The target was the large ribosomal subunit protein bL25 from Bacillaceae. Its binding site comprised several β-strands and their flanking loops, with a mixture of aromatic, aliphatic and charged side chains.

Target sequence: MSTVLSAKSRTSERRSQLSDVRNQGNIPAVVYGYRVENTPITINSAEFLKTMREVGRNGVISLDLEGKKLNVLLHEYQEDPLRKEVIHADFLVVDMSVEIEASVRVELSEDAVGVKSGGVLQTLLHELSVTAIPDEIPEVIHLDIANLDIGESLTVGEIRNQFSCKINHEDDEPIANIQPPRTEEEDPDGGVREENPSEDNGDPVENV

The starting design was a 70-residue minibinder with two helices, the second of which supplied most of the interface.

Starting sequence: GYERYYRKVKRINRKAQEIIEELYDVFDELPPGSPEAQRAYKILVKLWKISRDIYKLKEELRDEAEEERR

The predicted pose of the binder on its target:
Amino acid sequence: MSTVLSAKSRTSERRSQLSDVRNQGNIPAVVYGYRVENTPITINSAEFLKTMREVGRNGVISLDLEGKKLNVLLHEYQEDPLRKEVIHADFLVVDMSVEIEASVRVELSEDAVGVKSGGVLQTLLHELSVTAIPDEIPEVIHLDIANLDIGESLTVGEIRNQFSCKINHEDDEPIANIQPPRTEEEDPDGGVREENPSEDNGDPVENV
Amino acid sequence: GYERYYRKVKRINRKAQEIIEELYDVFDELPPGSPEAQRAYKILVKLWKISRDIYKLKEELRDEAEEERR
């Protein structure tokens, strides 16, 4: 679903003017890339958040820059997690007919056999690097781990053929595994790495 | 001062755009979908990001140079 985000060009910003933009409920941003020069812009913060909820991190946005429509991806943004404010956003204009790399979040199914048996799920890759045309970049990769038992791993090679996009990982790279249920802090018996002390010999004795 | 730095980075910014334009011309002439075209486009994406950062530096130096002129 295509979502339009309105933007206005802004003059190149002095440091104090960026704070004013944010205080007015807007986000300073830059648009760059395919057939555009680096252009500083301003977007409305509420519209940006709404757009991100609708298209997700990897969704193509139709950026309306004063009547000119640009197909962009949100390439980077900065957020203050304590204030929950987006500080700056960078939009990459893309050629919709050419493949691009993106990082896509991984979601694993619940209720793996190994977890039901008391194992512990360990996720080794939380995102996968994929290559696809912009419209075909998935928002999330859902992987079914229901049959994964204790001691088993899910690898990229096992899921590669489920997706039309190219997955930029080696086939043997693990995505997740189920570890045995021993999760308490069992210290290795490292304090006794030495064998029993050599007895002695020396001594006999004693004796006398 | 900073006016000298600003002028240098402004030139660097222009040169970066020229490199991007020349590499894009090469990409455009390569067979679509070829391994070489894919590599060229990956390089272009990196150059666009670098060009964005050079542009930001240019703007920062312009601001410093304007403050010095006061």
């Amino acid at each position: 679903m295509s979502t339009v985000l309105s933007a206005k060009s802004r003059t190149s910003e002095r440091r104090s003017q960026l704070s004013d933009v944010r205080n007015q409920g807007n986000i300073p941003a830059v648009v760059y890339g395919y057939r555009v020069e680096n252009t500083p812009i301003t977007i409305n913060s509420a519209e940006f958040l709404k757009t991100m909820r609708e298209v997700g991190r990897n969704g193509v946005i139709s950026l309306d820059l004063e009547g000119k429509k640009l197909n962009v991806l949100l390439h980077e943004y900065q957020e203050d997690p304590l204030r929950k404010e987006v500080i700056h956003a960078d939009f990459l204009v893309v050629d919709m007919s050419v493949e691009i790399e993106a990082s896509v979040r991984v979601e694993l199914s619940e209720d793996a056999v190994g977890v039901k048996s008391g194992g512990v799920l360990q996720t080794l890759l939380h995102e996968l690097s994929v290559t696809a045309i912009p419209d075909e970049i998935p928002e999330v990769i859902h992987l079914d781990i229901a049959n994964l038992d204790i001691g088993e791993s899910l690898t990229v090679g096992e899921i590669r053929n489920q997706f039309s996009c190219k997955i930029n990982h080696e086939d043997d790279e693990p995505i997740a595994n189920i570890q045995p249920p021993r999760t308490e802090e069992e210290d290795p018996d490292g304090g006794v790495r030495e064998e029993n002390p050599s007895e002695d010999n020396g001594d006999p004795v004693e004796n006398v | 001062g900073y006016e000298r730095y600003y002028r240098k980075v402004k030139r660097i910014n222009r040169k970066a755009q020229e490199i991007i334009e020349e590499l894009y011309d090469v990409f455009d002439e390569l067979p679509p979908g070829s391994p070489e075209a894919q590599r060229a486009y990956k390089i272009l994406v990196k150059l666009w990001k670098i060009s964005r950062d050079i542009y930001k530096l240019k703007e920062e130096l312009r601001d410093e140079a304007e403050e010095e002129r006061r």

All structures and rankings reported here were computed, and no affinity was measured.

## Candidate 1: W48S+Y55Q

Both changes lay in helix 2. Binder Trp48 had rested against target Tyr32, Gly33, Tyr34 and Leu92, while binder Tyr55 had touched target Asn38 and Pro40 and hydrogen-bonded to Ser12. The candidate ranked worse than the start, and no reliable binding arrangement was predicted. Losing the broad indole surface was a plausible cause, although Y55Q may have contributed.

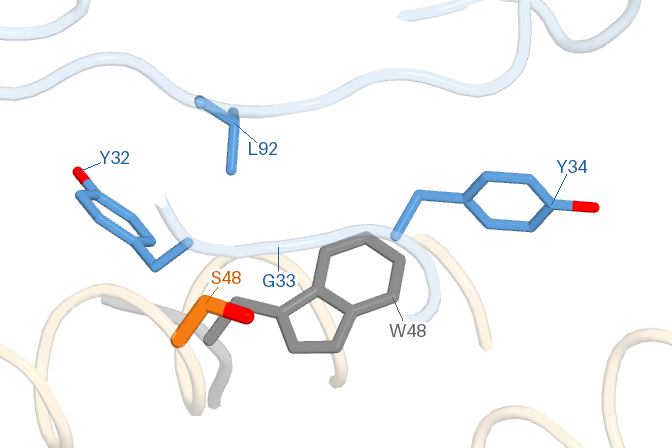
W48S is shown beside target Tyr32, Gly33, Tyr34 and Leu92, with the old side chain gray, the new one orange and target residues blue. Only one of the repeated predictions is pictured each time, with dashes for its possible hydrogen bonds; the text counts only contacts that most of the models share.

## Candidate 2: W48F+R52P

A smaller ring replaced binder Trp48, and proline replaced binder Arg52, which had hydrogen-bonded to target Tyr32 and formed salt bridges with Glu76 and Asp90. The modelled interaction weakened. The binder could not be placed with confidence, possibly because proline removed the charge and distorted helix 2. The effect of phenylalanine alone remained unknown.

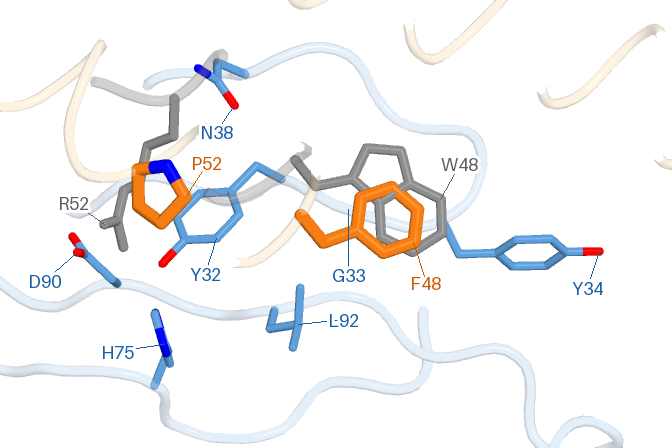
W48F+R52P is shown among target residues including Tyr32, Tyr34, Asp90 and Leu92.

## Candidate 3: K49H+Y55S

In helix 2, Lys49 had leaned on target His75, and Tyr55 had contacted target Ser12, Asn38 and Pro40. This candidate ranked better and became the best design so far.

The binder shifted, and its His49 hydrogen-bonded to target Tyr32 and His75 while packing against both and Leu92. Binder Ser55 hydrogen-bonded to target Asn38. A compact polar ring may suit this partly aromatic patch better than a flexible lysine, but the two changes were not tested separately.

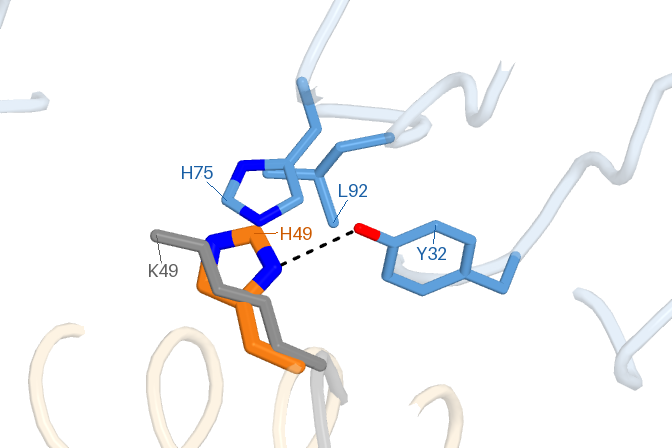
K49H is shown with target Tyr32, His75 and Leu92.

## Candidate 4: D28Y+E59N

Asp28 in helix 1 had formed a salt bridge with target Arg35, and Glu59 in helix 2 had sat near the similarly charged target Glu13. The ranking was essentially unchanged, and neither change was kept. In a shifted complex, binder Tyr28 found no consistent partner, and Asn59 only grazed target Glu13 and Pro40. Relief of repulsion may have offset the lost attraction.

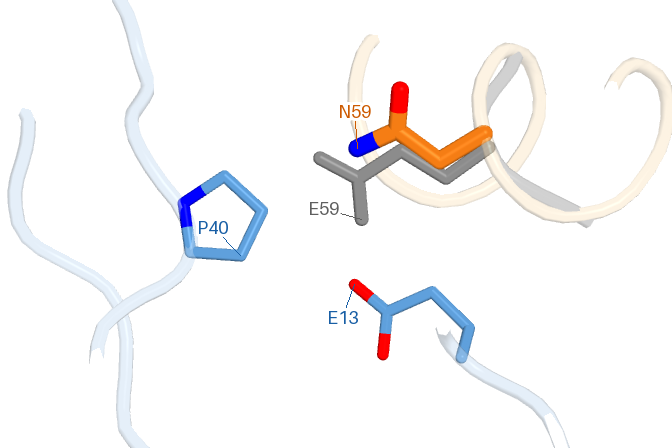
E59N is shown near target Glu13 and Pro40, with the old binder superimposed on the new pose.

## Candidate 5: H49P

Proline replaced binder His49, which had contacted target Tyr32, His75 and Leu92. The modelled interaction became far weaker, with no dependable structure for the complex. Proline cannot reproduce the imidazole's hydrogen bonds and lacks the backbone NH that supports a helix, so both contacts and folding probably suffered.

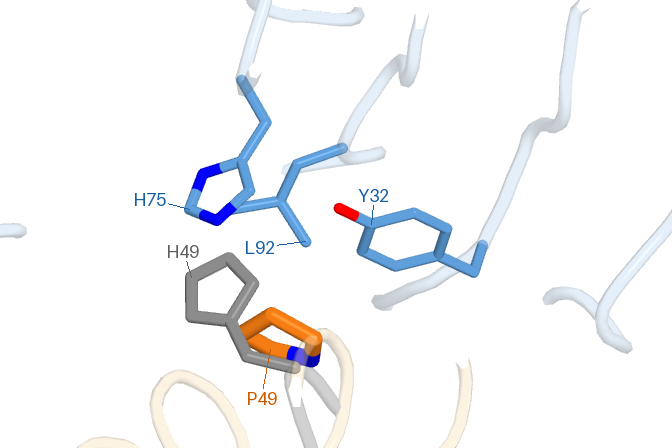
H49P is shown with target Tyr32, His75 and Leu92.

## Candidate 6: Y24E

Tyr24 in helix 1 had lain against target loop residues Tyr34 and Arg35. With glutamate there, the design ranked far better, and the change was carried forward.

Binder Glu24 formed a salt bridge with target Arg35 and hydrogen-bonded to its backbone. The binder also moved, bringing its Gln17, Asp25 and Phe27 into contact with target Glu37, Arg35 and Tyr34, respectively. Glutamate probably suited the loop because it could engage both the positive charge and the main chain.

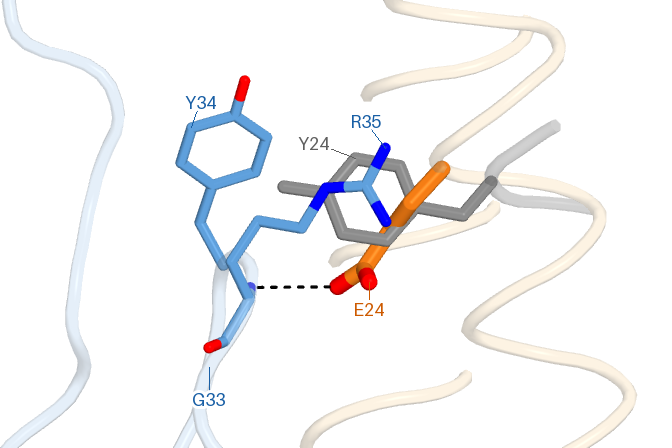
Y24E is shown beside target Gly33, Tyr34 and Arg35.

## Candidate 7: Q17R+D25E

In helix 1, Gln17 had touched target Glu37, and Asp25 had paired with target Arg35. The result ranked worse than the best design so far. Binder Arg17 still touched target Glu37 but formed no salt bridge, binder Glu25 made no lasting contact, and binder Glu24 lost its salt bridge to target Arg35. Either change could have disturbed the charge pairing at this loop.

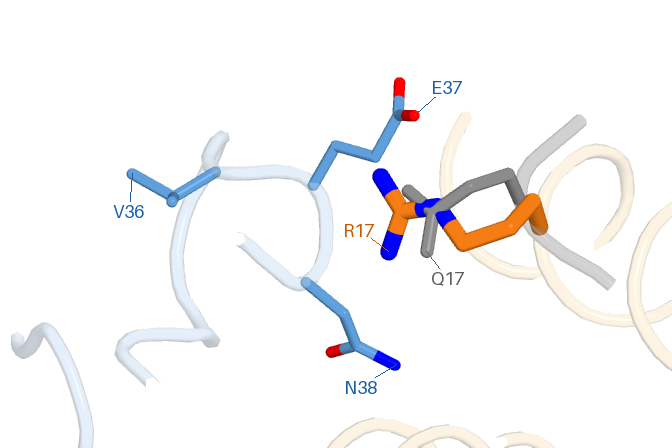
Q17R is shown with target Val36, Glu37 and Asn38.

## Candidate 8: Y41W

Tyr41 in helix 2 had packed against target Asp95 and Val98 and hydrogen-bonded to the Asp95 backbone. Tryptophan made the modelled interaction much weaker, and no convincing placement emerged. The indole may have been too bulky, and it lacked the hydroxyl that probably made the backbone bond.

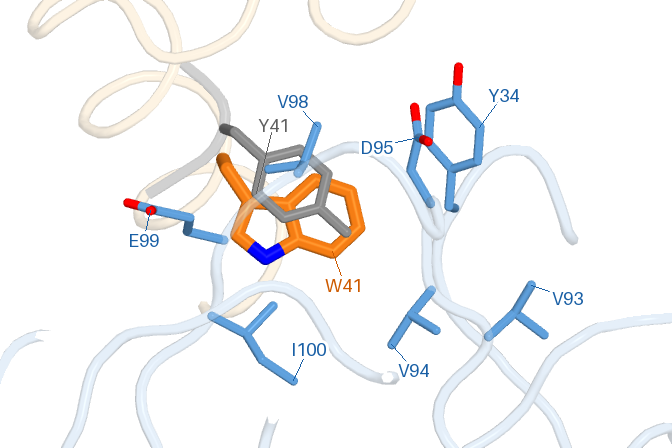
Y41W is shown among target residues including Tyr34, Asp95, Val98 and Ile100.

## Candidate 9: Y41H+R62K

Binder Tyr41 had contacted target Asp95 and Val98. Farther along helix 2, Arg62 had touched target Glu13 and hydrogen-bonded to the Ser12 backbone. The pair ranked far worse. Binder His41 contacted target Val98 and Ile100 and bonded to the backbone of Glu99 instead of Asp95, while binder Lys62 had no stable partner. Losses at either position could have been responsible.

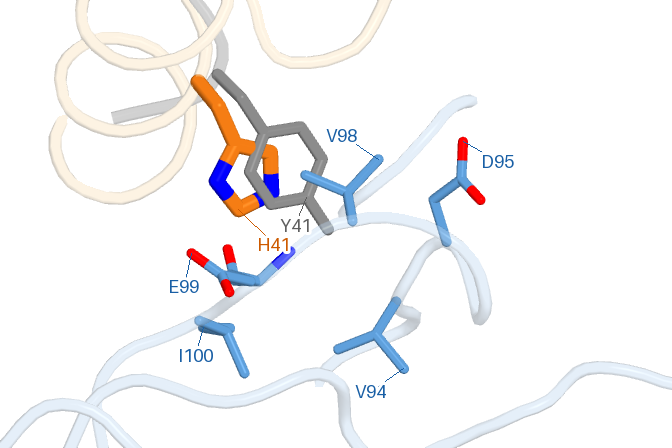
Y41H is shown with target Asp95, Val98, Glu99 and Ile100.

## Candidate 10: E66H

Glu66, near the end of helix 2, had only brushed target Glu13 and Arg14. The modelled interaction stayed about the same, and the change was not retained. Binder His66 packed against target Arg14 and hydrogen-bonded to it, suggesting that extra contact at this edge was worth little.

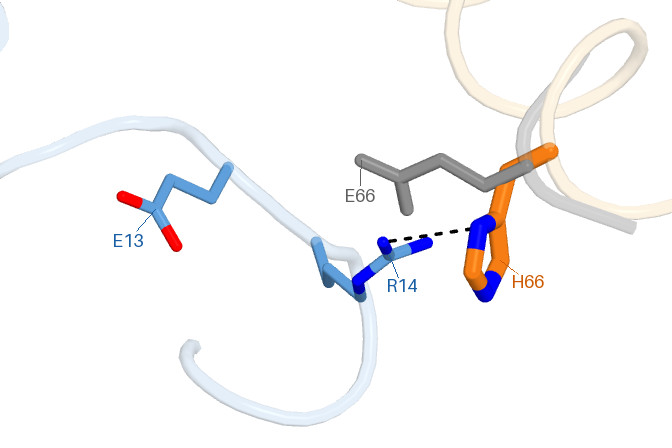
E66H is shown beside target Glu13 and Arg14.

## Candidate 11: E24W+H49V

Binder Glu24 had held target Arg35, and binder His49 had engaged target Tyr32, His75 and Leu92. A far worse ranking followed. In the repositioned binder, Trp24 touched only target Tyr34 and Val49 only target Tyr32. Both positions had lost their polar interactions, and the remaining packing apparently did not compensate.

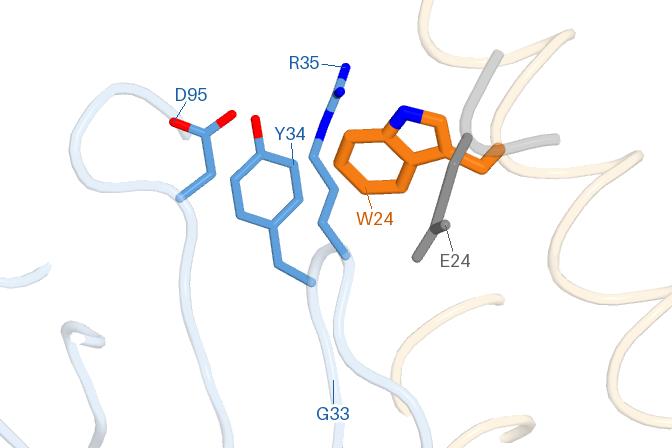
E24W is shown with target Gly33, Tyr34, Arg35 and Asp95.

## Candidate 12: E24D+F27Y

In helix 1, Glu24 had engaged the side chain and backbone of target Arg35, and Phe27 had rested on target Tyr34 and Val98. The modelled interaction was weaker. Binder Asp24 kept the salt bridge but lost the backbone hydrogen bonding, and Tyr27 made only marginal contact. Aspartate may have been too short, though the added hydroxyl at position 27 could also have disrupted packing.

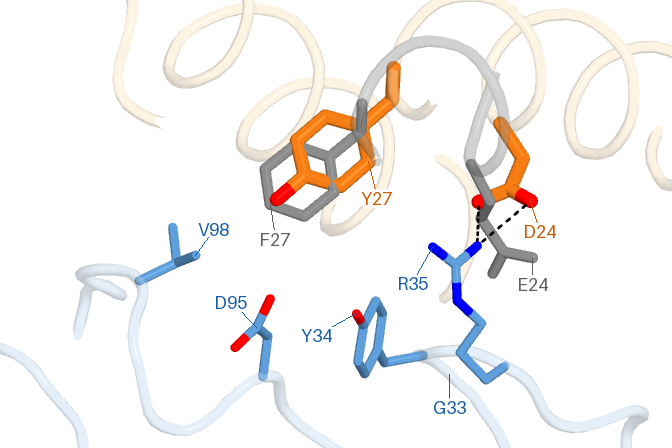
E24D+F27Y is shown near target Tyr34, Arg35, Asp95 and Val98.

## Candidate 13: Y41H+R52F

Binder Tyr41 had bonded to the target Asp95 backbone, and binder Arg52 had lain across target Val30 and Tyr32 while pairing with Asp90. This combination ranked far below the best design so far. Binder His41 packed against target Val98 and Ile100 without the backbone bond. Binder Phe52 preserved the packing, but the salt bridges from positions 52 and 56 to target Asp90 disappeared. Polar losses at both sites may have mattered.

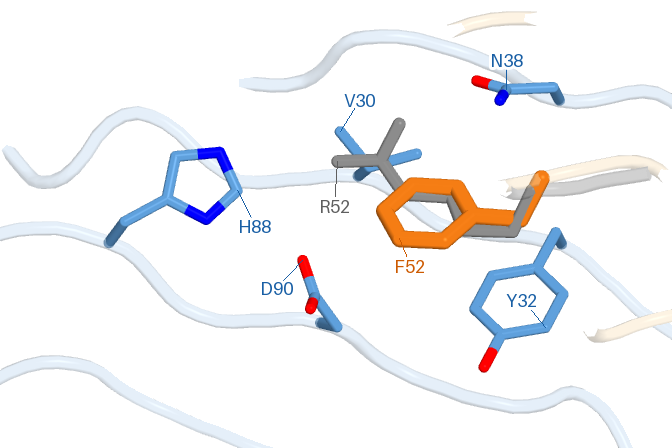
R52F is shown with target Val30, Tyr32, Asn38, His88 and Asp90.

## Candidate 14: E24W

Binder Glu24, a partner of target Arg35, was here replaced on its own. The modelled interaction weakened sharply. Binder Trp24 still touched that arginine, but without hydrogen bonds or a salt bridge, and binder Asp25 lost its salt bridge too. Together with the earlier tyrosine, this suggested that aromatic packing was a poor substitute for a carboxylate here.

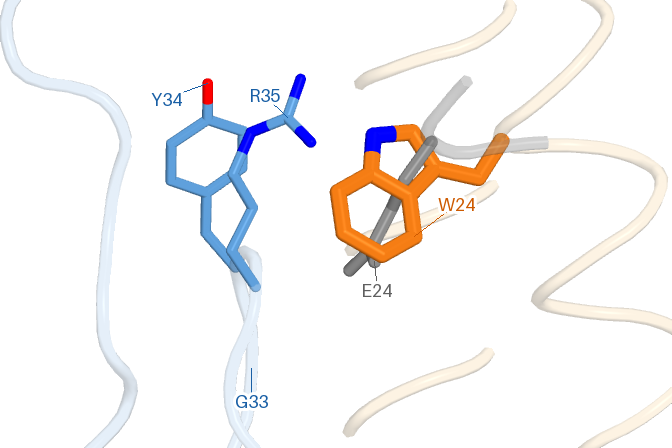
E24W is shown beside target Gly33, Tyr34 and Arg35.

## Candidate 15: Y41L

Leucine replaced binder Tyr41, which had contacted target Asp95 and Val98. The candidate ranked far worse. Binder Leu41 reached only target Val98, and binder Phe27, His49 and Ser51 also lost contacts. Hydrophobicity alone appeared insufficient, as every replacement at position 41 was consistent with a need for tyrosine's shape and hydroxyl.

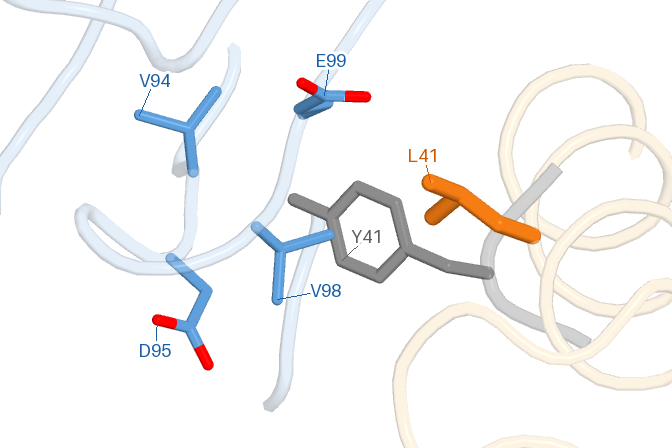
Y41L is shown with target Val94, Asp95, Val98 and Glu99.

## Candidate 16: Q17N

This change shortened binder Gln17, which had touched target Glu37. The ranking held roughly level, and glutamine was kept. Binder Asn17 made the same contact while others were gained and lost along helix 2, so either amide seemed acceptable.

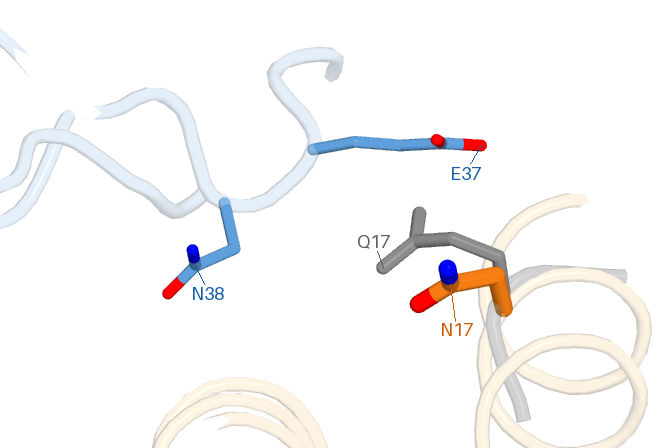
Q17N is shown beside target Glu37 and Asn38.

## Candidate 17: E21N+S55Y

Glu21 in helix 1 had sat close to the negatively charged target Glu37, and Ser55 in helix 2 had touched target Asn38. The modelled interaction grew stronger, and both changes were kept.

Binder Asn21 only skimmed target Arg35, and the restored binder Tyr55 packed against target Asn38. Reduced charge repulsion, a larger packing surface or both could explain the gain.

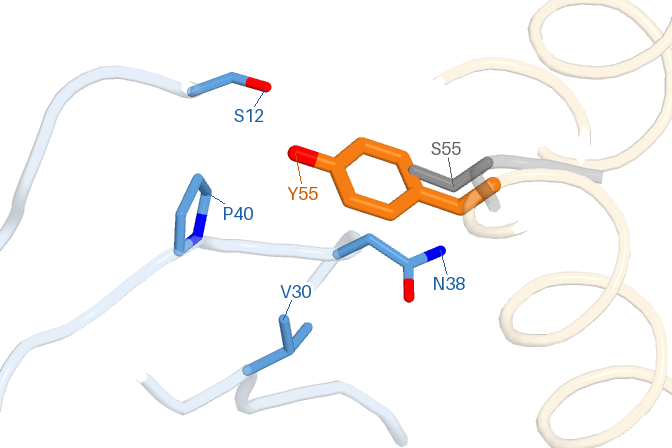
S55Y is shown with target Ser12, Val30, Asn38 and Pro40.

## Final design and target preferences

Candidate 17 was the best overall. It differed from the start by E21N+Y24E+K49H, ranked far better than it and had a confidently predicted interface.

Final sequence: GYERYYRKVKRINRKAQEIINELEDVFDELPPGSPEAQRAYKILVKLWHISRDIYKLKEELRDEAEEERR

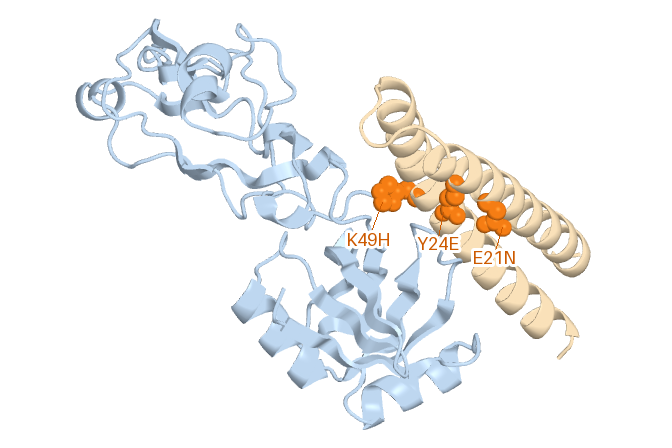
The final complex is shown with the target pale blue, the binder pale orange and the side chains that differ from the start as orange spheres.

The predictions most clearly favored glutamate at binder position 24, engaging the charge and backbone of target Arg35, and tyrosine at position 41, reaching target Val98 and the Asp95 backbone. Single changes supported both preferences. Binder Asp25 and Asp28 added acidic partners for target Arg35, and binder Phe27 packed against target Tyr34.

Around target Tyr32, the favored binder carried a large aromatic residue (Trp48), a hydrogen-bonding ring (His49) and positive side chains (Arg52 and Lys56) facing target Asp90. That evidence was less direct because it came from paired changes, a proline substitution and modelled contacts. Neutral Asn21 and aromatic Tyr55 on the binder were favored as a pair, while Q17N and E66H made little difference.

The predictions argued against proline within helix 2, aromatic residues at binder position 24 and replacement of binder Tyr41. They also suggested caution with acidic side chains near target Glu37, and with exchanges of aspartate and glutamate near target Arg35, where reach may matter as well as charge.